# Reading an antibody interface on the succinyl-CoA synthetase alpha subunit

The starting design is an antibody Fv set against the alpha subunit of succinyl-CoA synthetase, possibly just one domain of it.

Target: MSKEIKDKNYEFYINADLSEYAGKWIAIVDGKVVASGEDPEEVYMKAEKKGGKDISLAYVPTDDLLIL

Starting design: VH: QVQLVQSGAEVKKPGASVKVSCKASGYTFTGYYIHWVRQAPGQGLEWMGWIDPALGNTNYTQMFQGRVTMTRDTSISTAYMEVSRLRSDDTAVYYCARGRFGFSSTSSDDVWGKGTTVTVSS VL: QSALTQPPSASGSPGQSVTISCTGTSSDVGRLYFVSWYQQHPGKAPKLMIYEVSKRPSGVPDRFSGSKSGNTASLTVSGLQAEDEADYYCSSIAKKGVYVFGGGTKLTVL

Structure prediction before any mutation:
Amino acid sequence: MSKEIKDKNYEFYINADLSEYAGKWIAIVDGKVVASGEDPEEVYMKAEKKGGKDISLAYVPTDDLLIL
Amino acid sequence: QVQLVQSGAEVKKPGASVKVSCKASGYTFTGYYIHWVRQAPGQGLEWMGWIDPALGNTNYTQMFQGRVTMTRDTSISTAYMEVSRLRSDDTAVYYCARGRFGFSSTSSDDVWGKGTTVTVSS
Amino acid sequence: QSALTQPPSASGSPGQSVTISCTGTSSDVGRLYFVSWYQQHPGKAPKLMIYEVSKRPSGVPDRFSGSKSGNTASLTVSGLQAEDEADYYCSSIAKKGVYVFGGGTKLTVL
């Protein structure tokens, strides 16, 4: 309880406007998208190649996701 | 603390449907994907799909496309998995498991339900 | 058929080390950057032992270690103990964000 570790990537994912990534996988590092694409392993590798640590992957759906 | 509590065992005839529930507690339900994994008697683990409880979107293995439906009710922190047109080879233990962002394995926070036995026999 | 191939069995004596392999067999599995390893005792749910190739969850002893080379991931269990006798599964993400499990390896402690 004392201090839950802030999950900057999760907070970004649930709050951000991700419409430009509709239908793609995104890699999130330090609360921002650093790579996107159709293949999640390639997206992860791109983020890692840029020196990303604590990489989060998520899929951005094309339908009503933007009404979040 | 963190738990996934699944509904009880089911016995079904071929052609029927089954809906298994998975109630989450001890964490923010919408913050983690729920995966469904089954295991036939004496066989290995077989991933069926995931649902993102925040958005409600799903991703199913091709083998289950058209026969499985994964849903959730965020007001009671519960995920559901329904298989239709059951066959005898759908007899298995069905597990729900918590994972972040579409991967159960992207963090040390992986949690599994105890499984729900579904038996399909005539 | 699984895109991840594991040997069906492995064995070792108490105190020895055993390595279980997990080989990607299709382009859909990629380079195995998201390999996890699960331990399953009879009648129990799987337990996560290794995630992201080599990371250990809290509470998993460091005698469990993971690695990869090319399209093969490995789980090494050193200092074998009787309770390590279980089934072990690798898993990875495949193309389009679906998961796959390997076929499983039954580890016997002799």

Numbering is sequential along each chain. All structures and outcomes here are computed predictions, untested by experiment.

Heavy-chain Phe101, in CDR-H3, lies across the target's helical Tyr10 and Tyr13 and strand residues Ser56 to Ala58. Nearby, heavy-chain Arg100 forms a salt bridge with target Asp7. The backbone of light-chain CDR-L1 hydrogen-bonds to target Glu41, while light-chain Ile93 rests against target Trp25 and Pro40.

## Step 1

Problem: Describe the change in predicted affinity resulting from heavy-chain F103Y and light-chain F34P/I93V.

Solution: It falls, and no reliable pose emerges. Both phenylalanines had packed against target Leu57, and Ile93 against target Trp25 and Pro40. Adding a hydroxyl while shrinking two side chains may spoil this hydrophobic fit.

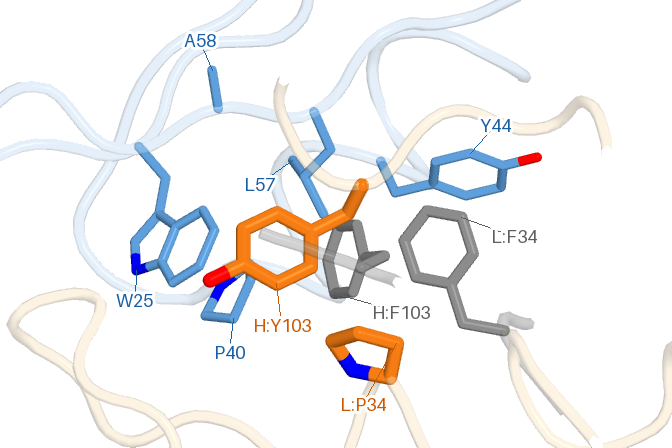
Heavy-chain F103Y and light-chain F34P near target Trp25, Pro40, Tyr44 and Leu57, with old side chains gray, new ones orange and target residues blue. Dashes in these pictures mark polar contacts in a single prediction; some don't hold up in repeat predictions, and the text doesn't count them.

## Step 2

Problem: Can the heavy-chain S105A variant out-bind the running best?

Solution: Yes, it is predicted to, and becomes the running best. Neither residue holds a steady target contact at this CDR-H3 position, and heavy-chain Arg100 loses its salt bridge, so the contacts leave the gain unexplained.

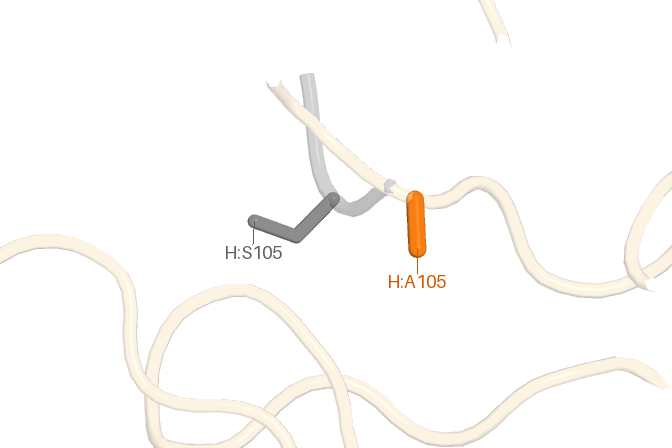
Heavy-chain S105A, with no target residue close enough to draw.

## Step 3

Problem: Does light-chain K95F/K96N weaken the interaction between binder and target?

Solution: Yes, the predicted interaction weakens, leaving the pose uncertain. These CDR-L3 lysines had grazed target Trp25, Glu38 and Tyr59. Losing positive charge near an acidic loop may matter.

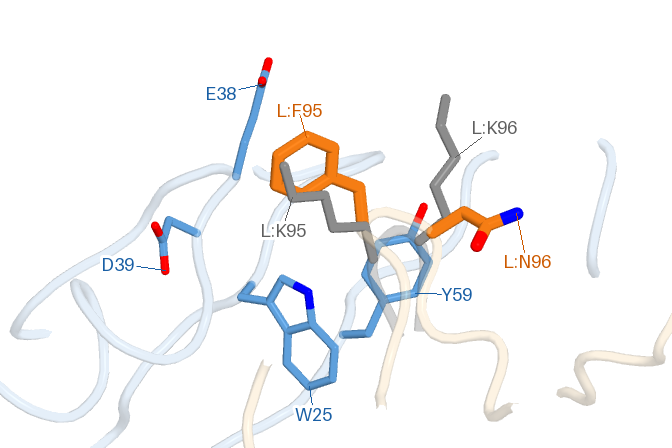
Light-chain K95F/K96N beside target Trp25, Glu38, Asp39 and Tyr59.

## Step 4

Problem: How does predicted affinity respond to heavy-chain G31S/F101L and light-chain Y33Q?

Solution: It falls. Ser31 skims target Tyr10 as glycine did, and Gln33 engages target Glu41 and Met45. Leu101, however, loses the phenylalanine's hold on target Tyr10, Tyr13, Ser56 and Ala58, making the missing ring the likeliest cause.

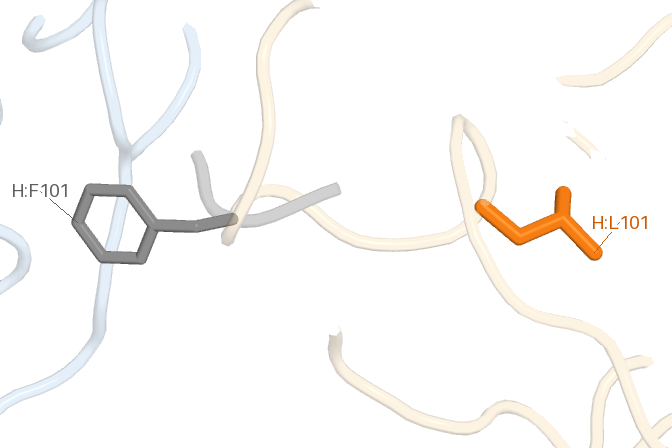
Heavy-chain F101L, with the old binder laid onto the new pose and no target residue nearby.

## Step 5

Problem: Can heavy-chain N59M with light-chain R31K/K96M out-bind the running best?

Solution: No, it falls short in the prediction. Met59 gives up the asparagine's packing against target Tyr59, while Lys31 and Met96 only brush target Glu41 and Trp25, respectively. The lost CDR-H2 contact may contribute.

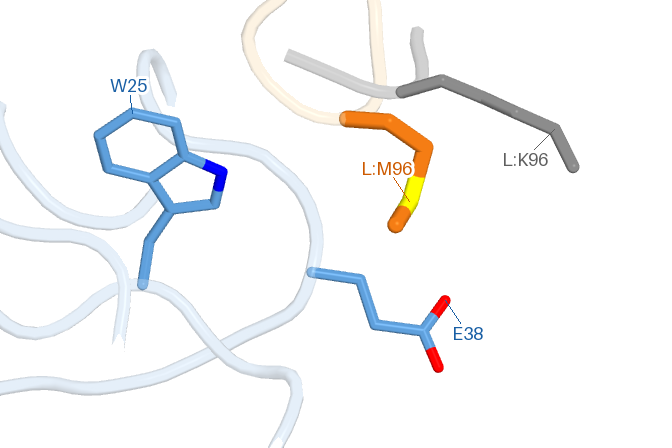
Light-chain K96M near target Trp25 and Glu38, with the old binder laid onto the new pose.

## Step 6

Problem: Does heavy-chain W50R with light-chain F34L/K95T weaken the interaction?

Solution: Yes, modelled binding weakens, with no dependable pose. Trp50 had covered target Pro61, and Phe34 target Leu57. Removing both rings plausibly costs nonpolar packing, though Lys95's lost charge could also count.

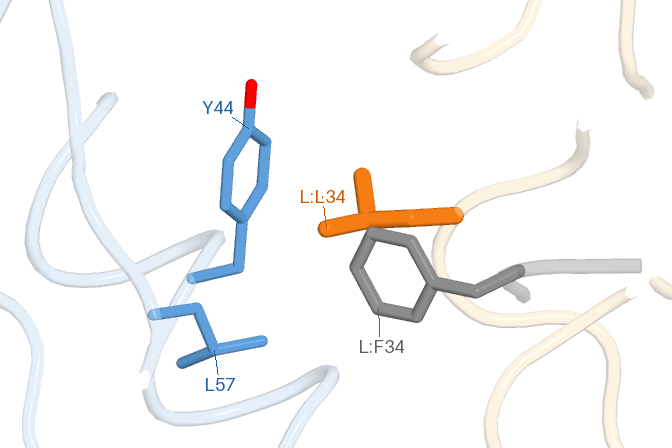
Light-chain F34L beside target Tyr44 and Leu57.

## Step 7

Problem: Describe the change in predicted affinity resulting from heavy-chain N57P and light-chain R31N/G97A.

Solution: It drops, despite closer packing. Pro57 now meets target Pro61 and Asp64, Ala97 presses on target Trp25 and Tyr59, and Asn31 grazes target Glu41. These contacts do not explain the loss; replacing glycine or adding proline might strain the loops.

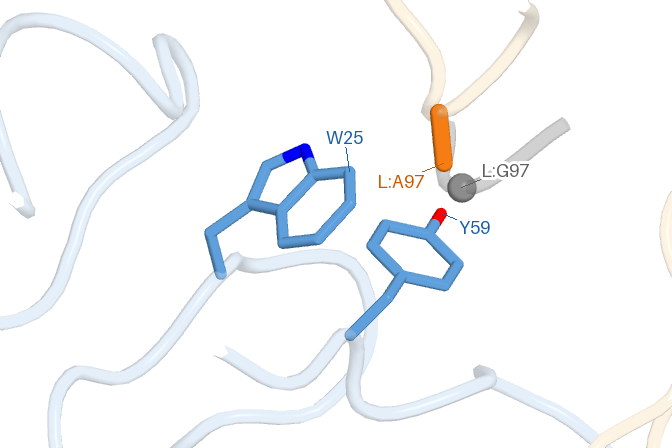
Light-chain G97A against target Trp25 and Tyr59.

## Step 8

Problem: Can the light-chain K95I variant out-bind the running best?

Solution: No, its computed binding is weaker. Ile95 makes a backbone hydrogen bond to target Trp25, but the pose shifts and light-chain Ile93 leaves target Pro40. Lysine's charge may have helped position the loop near target Glu38.

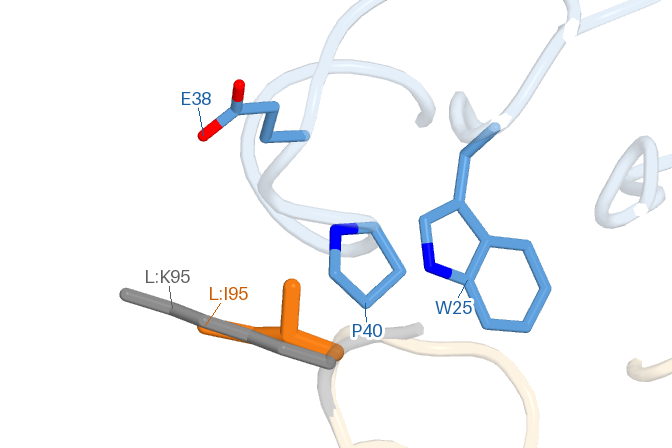
Light-chain K95I near target Trp25, Glu38 and Pro40.

## Step 9

Problem: Does heavy-chain L55N weaken the interaction?

Solution: Yes, predicted binding weakens sharply, and no convincing pose remains. Leu55, in CDR-H2, had nestled against target Tyr13 and Ile14. Asparagine is similar in size but polar, suggesting that this helix face needs a hydrophobic partner.

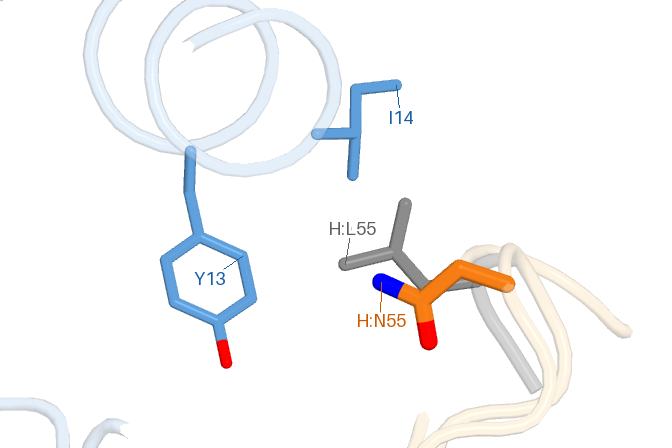
Heavy-chain L55N near target Tyr13 and Ile14, laid onto the earlier pose.

## Step 10

Problem: What happens to predicted affinity with heavy-chain F101W/G102P and light-chain F34M?

Solution: It falls, and the pose is unresolved. Phe101 had spanned the target's helix and strand, with Gly102 and Phe34 beside target Leu57. Proline restricts the backbone and lacks an amide hydrogen, which may be unsuitable here, but the three effects cannot be separated.

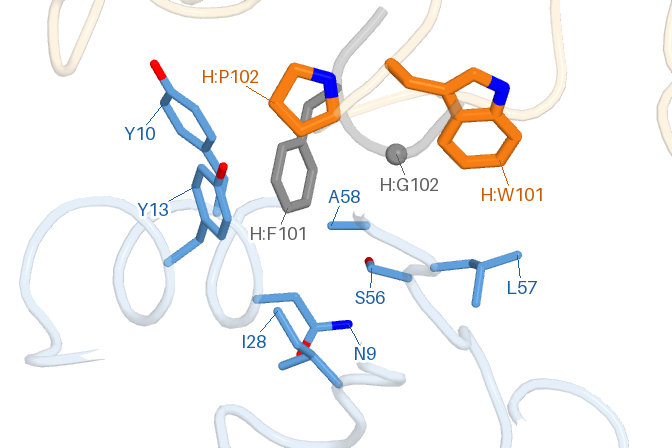
Heavy-chain F101W/G102P near target Tyr10, Tyr13 and Leu57, laid onto the earlier pose.

## Step 11

Problem: Can the light-chain K96P variant out-bind the running best?

Solution: No, it is predicted to fall short and finds no trustworthy pose. Lys96 had only light contact with target Trp25 and Tyr59, so lost charge or a distorted CDR-L3 seems likelier than lost packing.

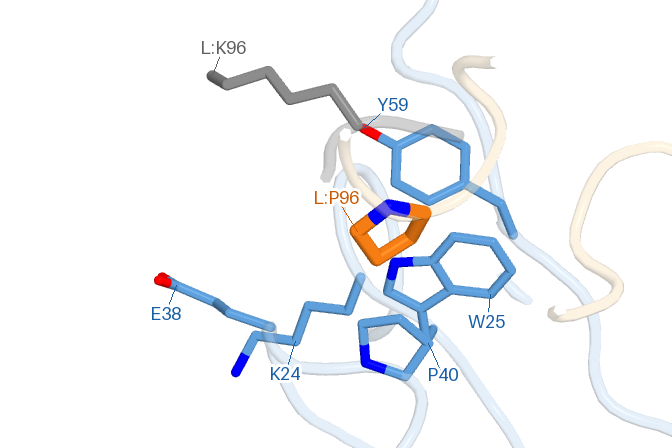
Light-chain K96P near target Trp25, Glu38 and Tyr59, laid onto the earlier pose.

## Step 12

Problem: Does heavy-chain F101W/S104P weaken the interaction?

Solution: No, the predicted interaction tightens, and both substitutions carry forward. Trp101 keeps the phenylalanine's contacts, and its larger ring also reaches target Asn9 and Ile28. Pro104, like the serine, makes no steady contact but may stiffen CDR-H3. Neither is tested alone, although step 10's loss now looks attributable to tryptophan's companions there.

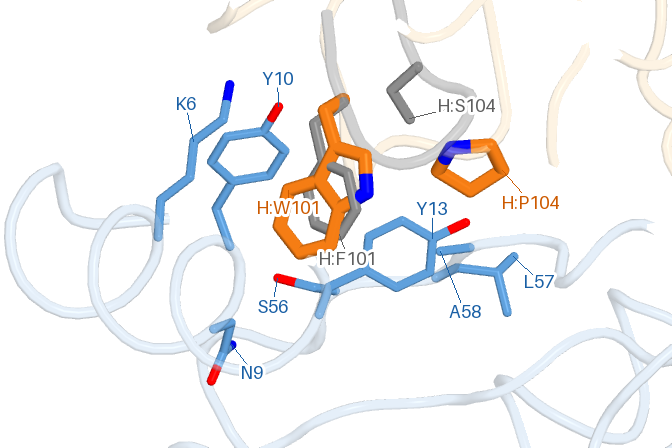
Heavy-chain F101W/S104P near target Asn9, Tyr10, Tyr13 and Ala58.

## Step 13

Problem: Describe the change in predicted affinity resulting from heavy-chain Y33E/W50F/G102Q.

Solution: It declines. Glu33 and Phe50 both lose touch with target Tyr59. Gln102 hydrogen-bonds to target Tyr13 and Tyr59, but glycine's backbone bond to target Leu57 disappears. Heavy-chain Phe103 takes Trp101's place against target Asn9, Tyr10 and Tyr13, suggesting an unfavorable loop rearrangement.

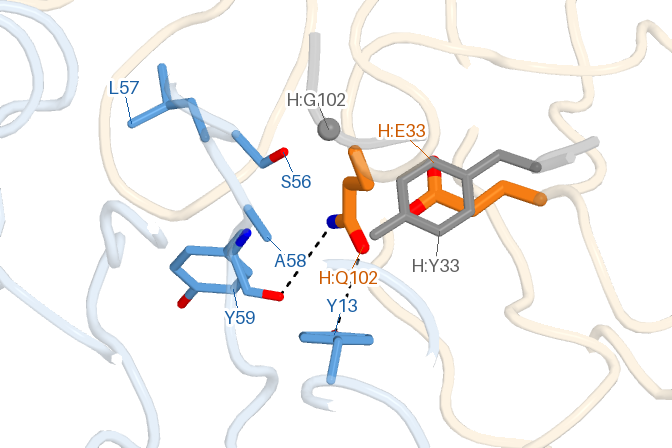
Heavy-chain G102Q and Y33E near target Tyr13, Leu57 and Tyr59.

## Step 14

Problem: Can the heavy-chain A54I variant out-bind the running best?

Solution: No, the prediction is roughly a tie, and the running best stands. Ile54 packs against target Tyr10, which alanine merely brushed, but light-chain Ile93 loses target Trp25. The two changes may offset each other.

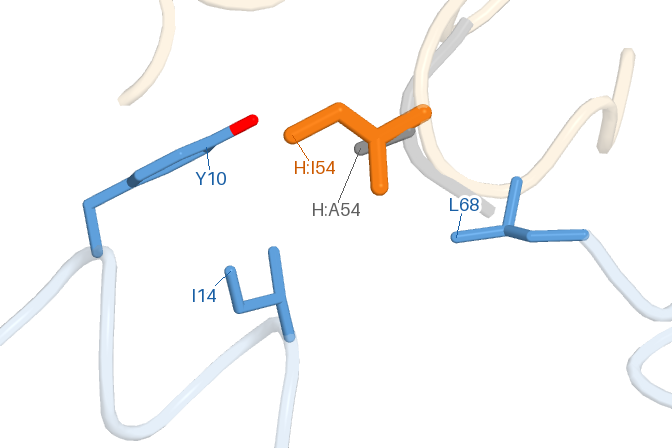
Heavy-chain A54I near target Tyr10, Ile14 and Leu68.

## Step 15

Problem: Does heavy-chain A54I with light-chain Y33K/V35L weaken the interaction?

Solution: No, modelled binding strengthens, giving a new running best. Lys33 keeps the tyrosine's contacts with target Glu41 and Met45, adds packing against target Tyr44, and forms a salt bridge with target Glu48. Leu35 makes no steady contact, and A54I alone was neutral. Lysine's long, positively tipped chain is therefore the probable contributor, though it is not isolated.

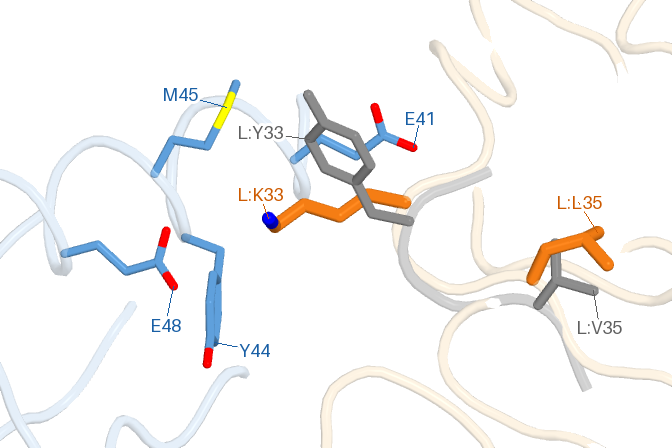
Light-chain Y33K/V35L near target Glu41, Tyr44, Met45 and Glu48.

## Step 16

Problem: How does heavy-chain Y27S/T58S change predicted affinity?

Solution: It holds about steady, and neither substitution is kept. Position 27 has no lasting target contact and position 58 just skims target Pro61, before and after, so little seems to be at stake.

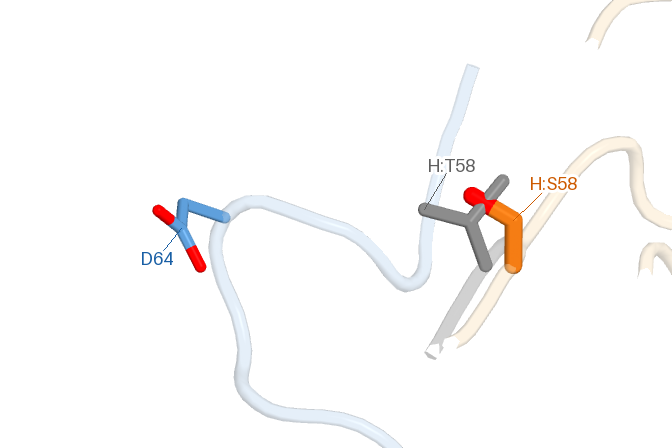
Heavy-chain T58S near target Asp64.

## Step 17

Problem: Can heavy-chain T30I/P104E with light-chain K33D out-bind the running best?

Solution: No, its predicted affinity is lower. Asp33 loses the salt bridge to target Glu48 and brings negative charge close to target Glu41, probably causing repulsion. Ile30 still meets target Tyr10, but Glu104 abandons the packing that Pro104 now has against target Tyr44, and heavy-chain Trp101 slips off target Asn9 and Tyr10.

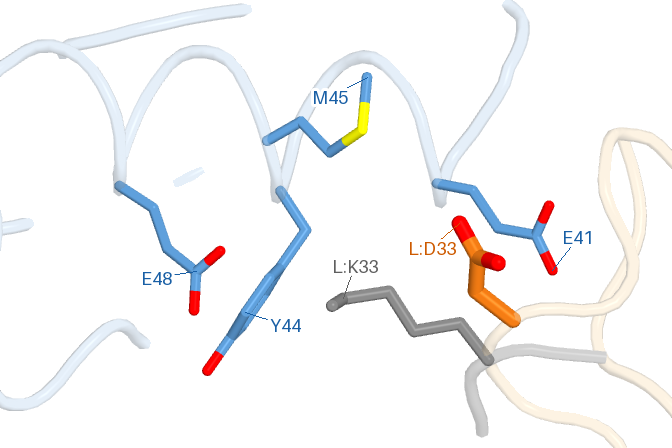
Light-chain K33D near target Glu41, Tyr44, Met45 and Glu48.

## What this target wants

The overall best design comes from step 15, carrying heavy-chain A54I/F101W/S104P/S105A and light-chain Y33K/V35L. Its predicted binding is far stronger than the starting design's, with moderate confidence in the modelled interface.

Final design: VH: QVQLVQSGAEVKKPGASVKVSCKASGYTFTGYYIHWVRQAPGQGLEWMGWIDPILGNTNYTQMFQGRVTMTRDTSISTAYMEVSRLRSDDTAVYYCARGRWGFPATSSDDVWGKGTTVTVSS VL: QSALTQPPSASGSPGQSVTISCTGTSSDVGRLKFLSWYQQHPGKAPKLMIYEVSKRPSGVPDRFSGSKSGNTASLTVSGLQAEDEADYYCSSIAKKGVYVFGGGTKLTVL

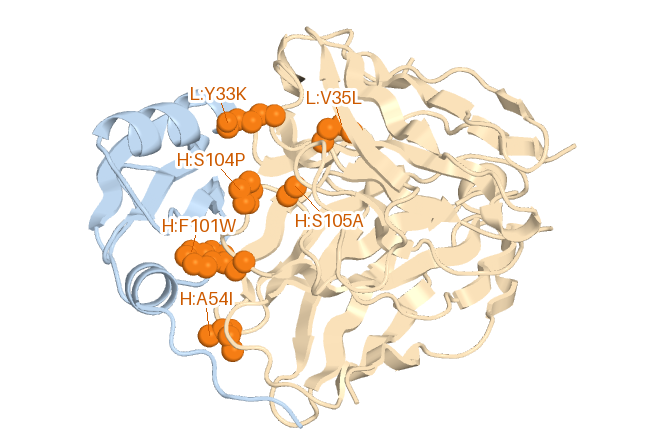
The final complex, with the target pale blue, the binder pale orange and side chains that differ from the start as orange spheres.

On the heavy chain, the predictions favor a large aromatic at 101 between the target's Tyr10/Tyr13 helix and its neighboring strand, and hydrophobic Leu55 against target Tyr13 and Ile14. They also favor keeping Gly102 for backbone pairing with target Leu57, and Trp50 over target Tyr59 and Pro61.

On the light chain, they favor lysine at 33 reaching target Glu48, backbone hydrogen bonds from CDR-L1 to target Glu41, and nonpolar packing from Phe34 and Ile93. Lys95 and Lys96 appear worth keeping, since every variant replacing either fares worse.

The clearest things to avoid are asparagine at heavy-chain 55, isoleucine at light-chain 95 and proline at light-chain 96. Combined substitutions also caution against removing interface rings or placing negative charge beside the target's Glu41 and Glu48.